Interviewer: The target is Fumarase D from Enterobacterales, and the starting binder is a nanobody.
Target sequence: MKYSDTFMRQHEEMCQVVGNIVFALAEAGHDSHRENIVAVLRNELAEPGKWEPDQVLYLQLAIDLLNARQG
Starting nanobody: QVQLQESGGGLVQAGGSLRLSCAASGTPIFLYAAGWYRQAPGKEREFVAAIPNRLQIEYADSVKGRFTISRDNAKNTVYLQMNSLKPEDTAVYYCAVGSILFGGRRSRDYWGQGTQVTVSS

Computed backbone of the complex, before any changes:
Amino acid sequence: MKYSDTFMRQHEEMCQVVGNIVFALAEAGHDSHRENIVAVLRNELAEPGKWEPDQVLYLQLAIDLLNARQG
Amino acid sequence: QVQLQESGGGLVQAGGSLRLSCAASGTPIFLYAAGWYRQAPGKEREFVAAIPNRLQIEYADSVKGRFTISRDNAKNTVYLQMNSLKPEDTAVYYCAVGSILFGGRRSRDYWGQGTQVTVSS
Repeated sequence: MKYSDTFMRQHEEMCQVVGNIVFALAEAGHDSHRENIVAVLRNELAEPGKWEPDQVLYLQLAIDLLNARQG
Repeated sequence: QVQLQESGGGLVQAGGSLRLSCAASGTPIFLYAAGWYRQAPGKEREFVAAIPNRLQIEYADSVKGRFTISRDNAKNTVYLQMNSLKPEDTAVYYCAVGSILFGGRRSRDYWGQGTQVTVSS
């Protein structure tokens, strides 16, 4: 199965974001529970104008994937 | 918004020490790579030190062994300990942070207003 270049870039960006959050949480002495990762992502989204529209998309997609058990 | 407040600059004799502080507000500093830069009169701003994380610390050659960058995530503050100061370290020192969430790409950088360090002979 072949995926589009756009899909592969989006997936890689989401992985990098989550991975960087895991390392940052560990350095701050916090557990990398799903809820802690989602909290960081939501705080980043709450800052208006901080991120470009496609970066906002990647942050939201990461939240949605981490919360998949909700629906 | 992310805001940076610098302190600890001043006048010091050669061989002396100063500790610069950069207090961040508006965001947890642990999400950021932090660094110190300096600009002497008539010169371009130059890199001094960076702490992207606690293990990958980098220094300019001119300050290695004399300066130590660190951060305290609980206090949301970045430090630059400057020892064995020389007159050539005289400059305005700037704190800067940039998010590492996207590997540093297309991240907004935030800068302090700068603090003067003057080293007399």
No binding measurements stand behind this conversation: structures and effects alike are computed. The first mutant carries G103N, in CDR3. How does it fare?

Designer: It ranks about level with the starting design, which therefore stays the incumbent. Gly103 has no side chain to offer and only grazes the target's Asn20. In the model, Asn103 hydrogen-bonds to the target's Gln16 and Asn20. A polar side chain suits those polar neighbors, yet the added bonds bring no predicted gain. Perhaps they merely replace bonds to water.

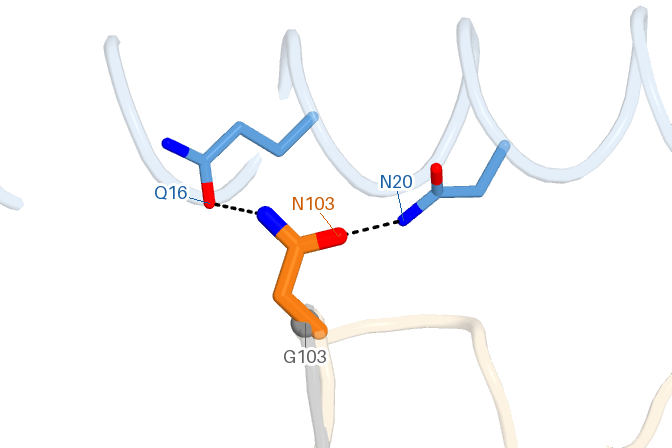
Close-up of G103N, with the old side chain in gray, the new one in orange and the target's Gln16 and Asn20 in blue. Here and below, any dashes link polar atoms that lie close in one sampled model; the text follows the consensus of the predictions, so the two can differ.

Interviewer: Next is F102Q, also in CDR3. What does the substitution do?

Designer: It is strongly disfavored by the calculation, so the starting design remains the incumbent. Phe102 sits among the target's Val17, Trp51, Gln55, Tyr58 and Leu59, a largely hydrophobic and aromatic group. With Gln102, the prediction no longer settles on a reliable binding arrangement, so there are no new contacts to interpret. A likely reason is that a polar amide is a poor replacement for an aromatic ring in such greasy surroundings.

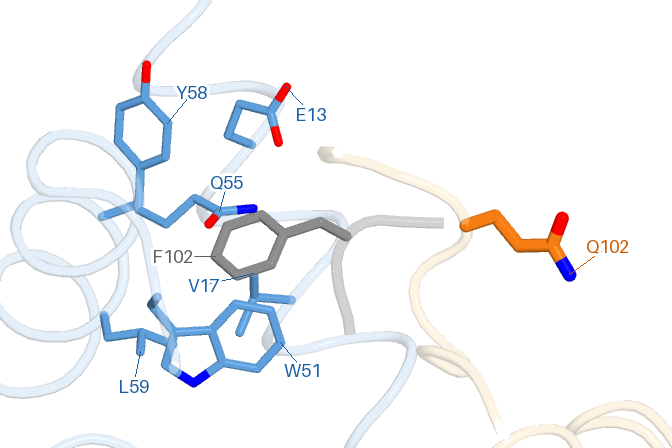
Close-up of F102Q laid onto the earlier design's pose, with the target's Glu13, Val17, Trp51, Gln55, Tyr58 and Leu59.

Interviewer: The following mutant has G98V, near the start of CDR3. Where does it land?

Designer: It ranks far better than the starting design and becomes the new incumbent, so Val98 is carried forward. Neither Gly98 nor Val98 holds a steady contact with the target. The recorded change is elsewhere: the backbone of the binder's Arg106 gains a hydrogen bond to the target's Gln55. One plausible reading is that valine, bulkier and less flexible than glycine, steadies the loop, but the contacts alone don't establish that.

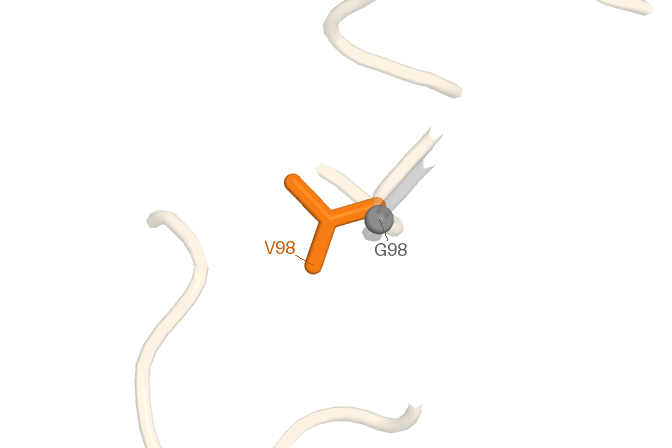
Close-up of G98V, where no target residue is close enough to be drawn.

Interviewer: With Val98 in place, Q56N shortens a side chain in CDR2. What is the outcome?

Designer: The calculation sees practically no difference, and the incumbent is kept. Gln56 makes no lasting contact with the target, and neither does Asn56. Both are polar amides, one slightly shorter than the other, so a neutral result is unsurprising.

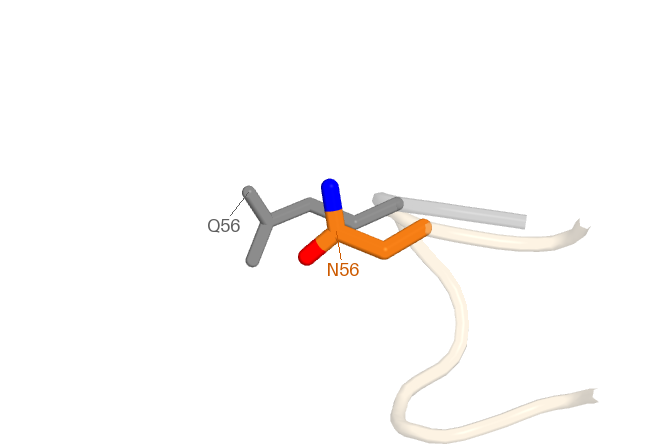
Close-up of Q56N, where no target residue is close enough to be drawn.

Interviewer: Position 102 comes up again, this time as F102L. Leucine is hydrophobic too. How does it rank?

Designer: Far worse than the incumbent, which stays in place. Of Phe102's five target partners, Leu102 keeps only Trp51. Other contacts rearrange: the binder's Tyr32 gains a hydrogen bond to the target's Glu47, and Arg54 a salt bridge with Glu27, while Arg106 loses its salt bridge with Asp54 and Ser99 its contact with Trp51. The gains don't make up for the losses in the prediction. Leucine is smaller and lacks a ring, which probably leaves this site poorly filled.

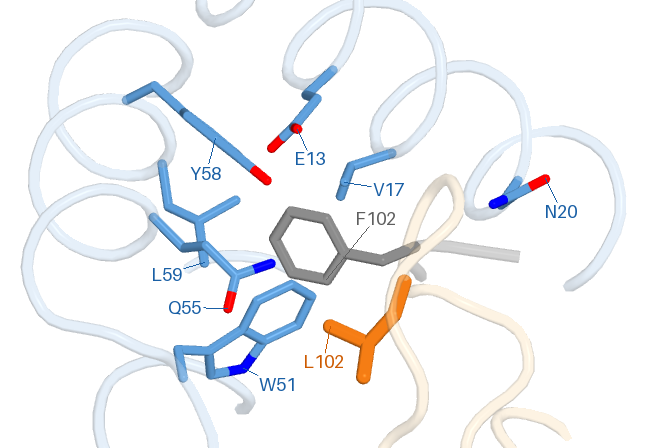
Close-up of F102L, with the target's Glu13, Val17, Asn20, Trp51, Gln55, Tyr58 and Leu59.

Interviewer: What about the neighboring CDR3 residue, in the L101K mutant?

Designer: This substitution is expected to reduce affinity severely, and the incumbent is unchanged. Leu101 rests against the target's Ile21, Glu44 and Trp51, while its backbone hydrogen-bonds to Asn20. Once lysine is there, the model offers no trustworthy placement on the target. The likely problem is the cost of putting a charged side chain where leucine is partly buried against Ile21 and Trp51; the nearby Glu44 evidently doesn't compensate.

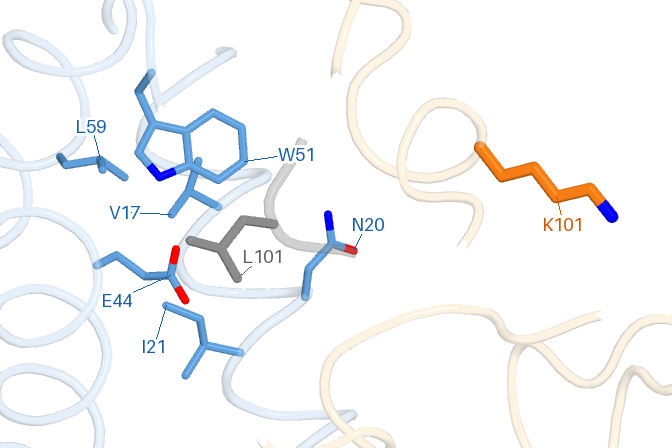
Close-up of L101K laid onto the earlier design's pose, with the target's Val17, Asn20, Ile21, Glu44, Trp51 and Leu59.

Interviewer: S107L replaces a small polar residue late in CDR3 with a larger hydrophobic one. What follows?

Designer: The mutant ranks far worse, leaving the incumbent as it was. Ser107 makes only slight contact with the target's Trp51, and Leu107 has no steady contact at all. Nearby, the binder's Phe30 loses its contact with the target's His30, and Ile100 its contact with Asn20. Arg105 also ends up near the target's Arg9, a pairing of like charges. Leucine's extra bulk may disturb the loop, though the contacts don't prove it.

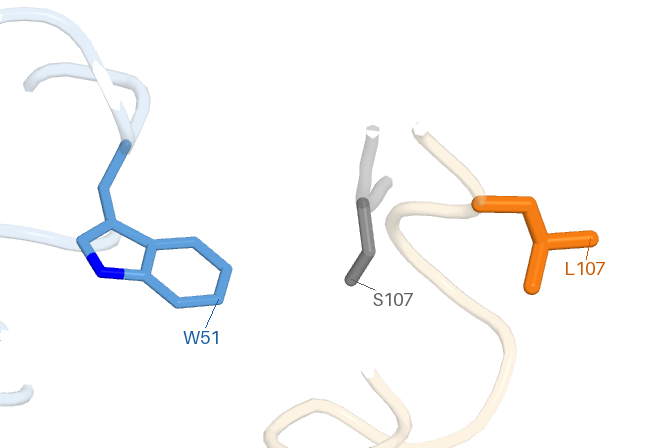
Close-up of S107L, with the target's Trp51.

Interviewer: The same serine is then changed by S107N, which keeps the position polar. Does the calculation treat it differently?

Designer: No, it too is strongly disfavored, and the incumbent still stands. Asn107 loses the slight touch on the target's Trp51. The binder's Ser99 also comes away from Trp51, and Arg106 no longer rests against Gln55. Since asparagine is polar, hydrophobicity can't be the common fault; greater size than serine might be.

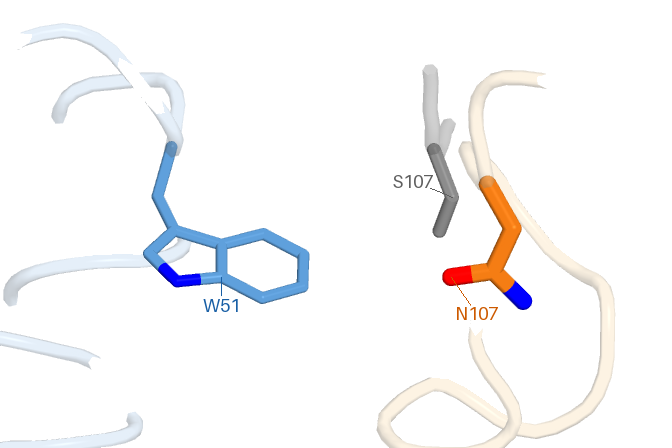
Close-up of S107N, with the target's Trp51.

Interviewer: Back at position 102, F102N brings in a short polar side chain. What happens?

Designer: It ranks far worse, so Phe102 is retained in the incumbent. Asn102 has only faint contact with the target's Val17, Asn20, Trp51 and Gln55, and the whole binding arrangement shifts. The binder's Arg105 picks up a salt bridge with the target's Asp54, but Leu101 loses its backbone hydrogen bond to Asn20. Asparagine is probably too small and too polar to stand in for the phenyl ring.

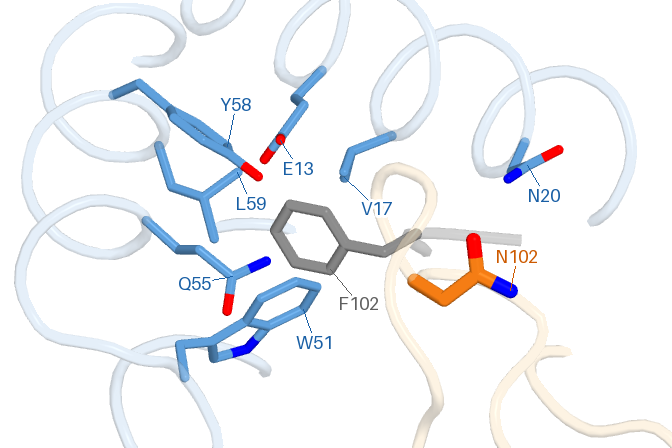
Close-up of F102N, with the target's Glu13, Val17, Asn20, Trp51, Gln55, Tyr58 and Leu59.

Interviewer: Position 101 also returns, now with a negative charge: L101D. How does that compare?

Designer: It is expected to reduce affinity by a wide margin, and the incumbent keeps Leu101. As with lysine, the model gives no dependable pose. Aspartate lacks leucine's hydrophobic surface for the target's Ile21 and Trp51, and its charge would sit near Glu44, also negative. Because both signs of charge fare badly here, burying a charge is the simpler explanation.

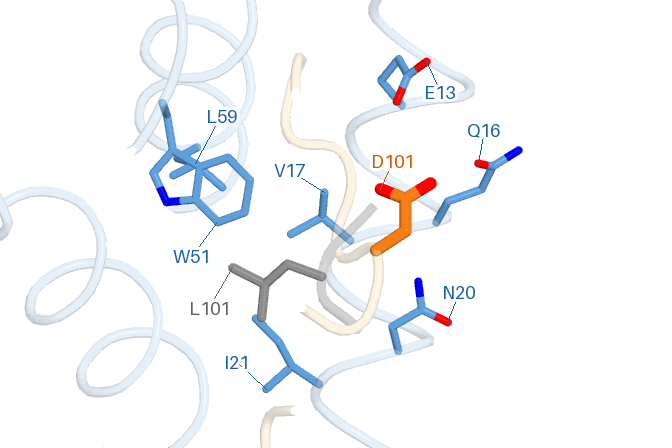
Close-up of L101D laid onto the earlier design's pose, with the target's Glu13, Gln16, Val17, Asn20, Ile21, Trp51 and Leu59.

Interviewer: F102Y keeps the ring and adds a hydroxyl. Where does this mutant rank?

Designer: It comes out about even with the incumbent, which is retained. Tyr102 keeps all five of phenylalanine's partners: Val17, Trp51, Gln55, Tyr58 and Leu59. Its side chain also hydrogen-bonds to the backbone of the target's Gln55. The retained ring probably accounts for the tolerance, while the extra bond earns no clear predicted advantage.

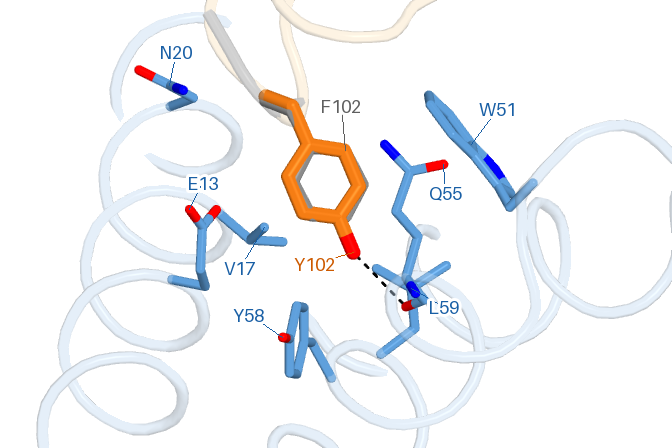
Close-up of F102Y, with the target's Glu13, Val17, Asn20, Trp51, Gln55, Tyr58 and Leu59.

Interviewer: Turning to CDR2, R54H faces an acidic target residue. What is its effect?

Designer: Close to none, by the calculation, so Arg54 stays in the incumbent. Arg54 lies against the target's Glu27 and hydrogen-bonds to it through its own backbone. His54 keeps both interactions and adds a side-chain hydrogen bond to Glu27. The preserved contacts fit a neutral result.

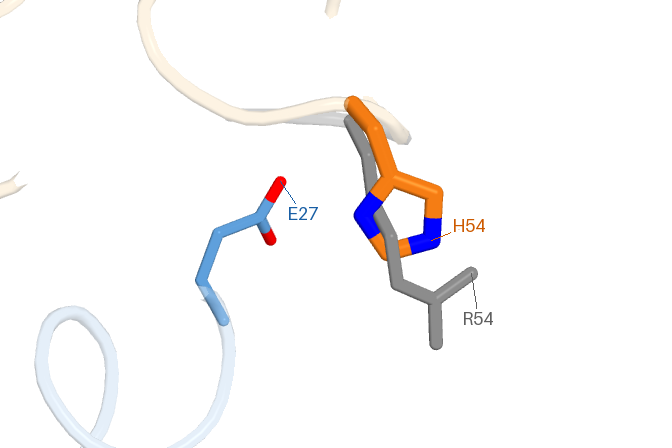
Close-up of R54H, with the target's Glu27.

Interviewer: In CDR1, F30D exchanges an aromatic residue for an acidic one. How does it do?

Designer: It is strongly disfavored, and the incumbent continues with Phe30. That ring nestles against the target's Ala24, Leu25, Ala28 and His30. With Asp30, the model finds no binding arrangement it can support with confidence. A small, charged side chain is a poor match for this mostly nonpolar patch, which likely explains the drop.

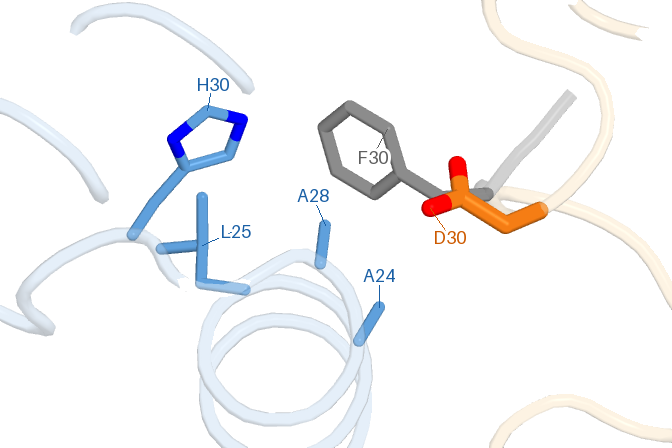
Close-up of F30D laid onto the earlier design's pose, with the target's Ala24, Leu25, Ala28 and His30.

Interviewer: S107H puts a larger, ring-bearing side chain at position 107. What does the prediction say?

Designer: The mutant ranks far worse, and Ser107 remains in the incumbent. Yet His107 makes more contact than serine does, lying against the target's Lys50 and Trp51. The listed contacts therefore don't explain the result. Size is again a possible culprit, since leucine, asparagine and histidine are all larger than serine.

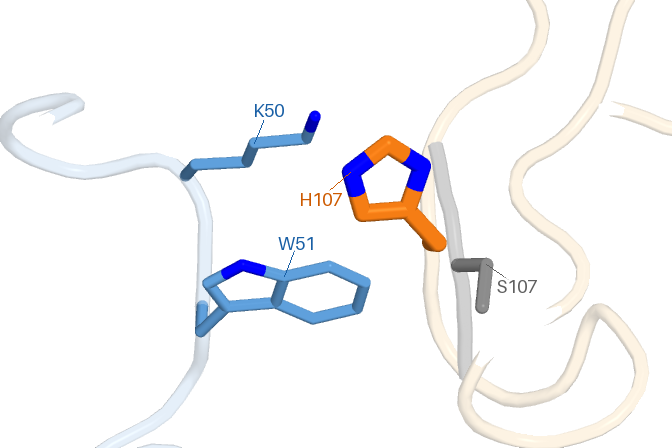
Close-up of S107H, with the target's Lys50 and Trp51.

Interviewer: R54I removes the charge at position 54 altogether. Does that matter?

Designer: Hardly: it ranks on a par with the incumbent, which is kept. Ile54 still rests against the target's Glu27, and its backbone hydrogen bond remains. Arginine, histidine and isoleucine all preserve those two features, so a positive charge appears unnecessary at this position.

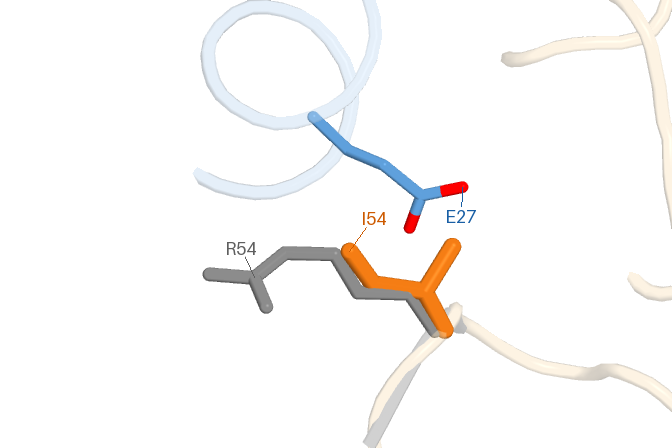
Close-up of R54I, with the target's Glu27.

Interviewer: D109Y replaces an acidic residue near the end of CDR3 with a large aromatic one. What is the verdict?

Designer: It ranks better than the incumbent and takes its place, joining Tyr109 to Val98. Neither Asp109 nor Tyr109 has a steady target contact, so the contacts don't explain the gain. An indirect effect on the loop is possible, but unproven.

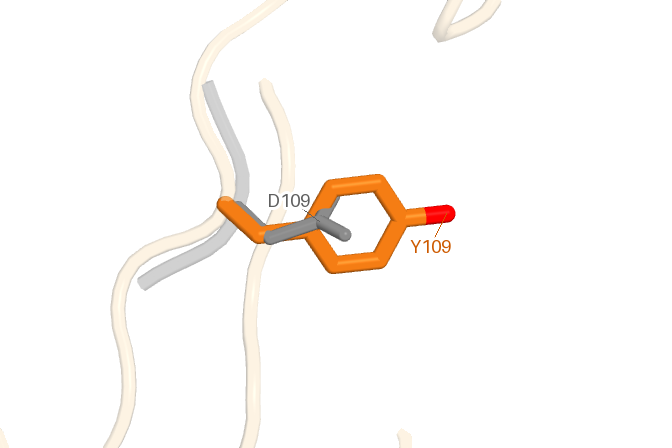
Close-up of D109Y, where no target residue is close enough to be drawn.

Interviewer: Which design finishes on top, and what is its sequence?

Designer: The last incumbent, carrying G98V and D109Y, is the overall best and ranks far better than the starting nanobody.
Final nanobody: QVQLQESGGGLVQAGGSLRLSCAASGTPIFLYAAGWYRQAPGKEREFVAAIPNRLQIEYADSVKGRFTISRDNAKNTVYLQMNSLKPEDTAVYYCAVVSILFGGRRSRYYWGQGTQVTVSS

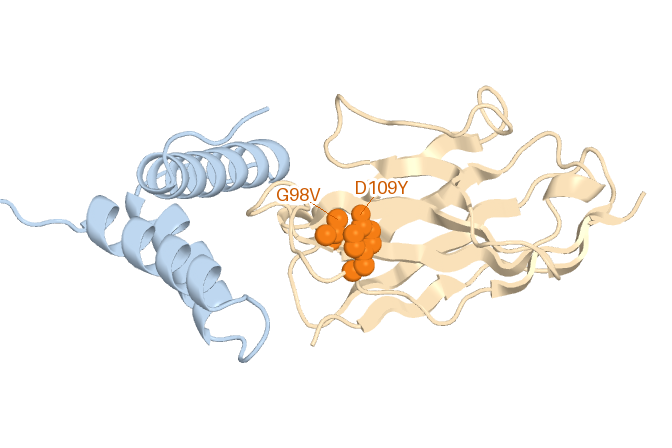
The whole final complex, with the target in pale blue, the nanobody in pale orange and the side chains that differ from the start, Val98 and Tyr109, as orange spheres.

Interviewer: What, then, does this target want from a binder?

Designer: The predictions favor a hydrophobic core flanked by charged and polar contacts. At position 102, keep an aromatic ring for the target's Val17, Trp51, Tyr58 and Leu59: phenylalanine and tyrosine rank alike, while leucine, glutamine and asparagine fall far behind. At 101, keep leucine against Ile21 and Trp51 and avoid either charge; other hydrophobic residues are untested. At 30, phenylalanine suits the patch around Ala24, Leu25 and Ala28, and aspartate does not.

Interviewer: And beyond that core?

Designer: The final model pairs the binder's Arg71 with the target's Glu27, Arg105 with Glu13, and Arg106 with Asp54. Those salt bridges look worth keeping, though no substitution tests these arginines directly. Position 54 is tolerant as long as its contact with Glu27 survives. Keep serine at 107, where all three larger replacements rank far worse, for reasons the contacts leave open.

Interviewer: Are more contacts always better?

Designer: Not in these predictions. G103N and F102Y add hydrogen bonds without a clear gain, and S107H adds contacts yet ranks far worse. Meanwhile, G98V and D109Y are both expected to enhance affinity without steady target contacts of their own. Residues behind the interface deserve attention too, even when the reason for their effect stays uncertain.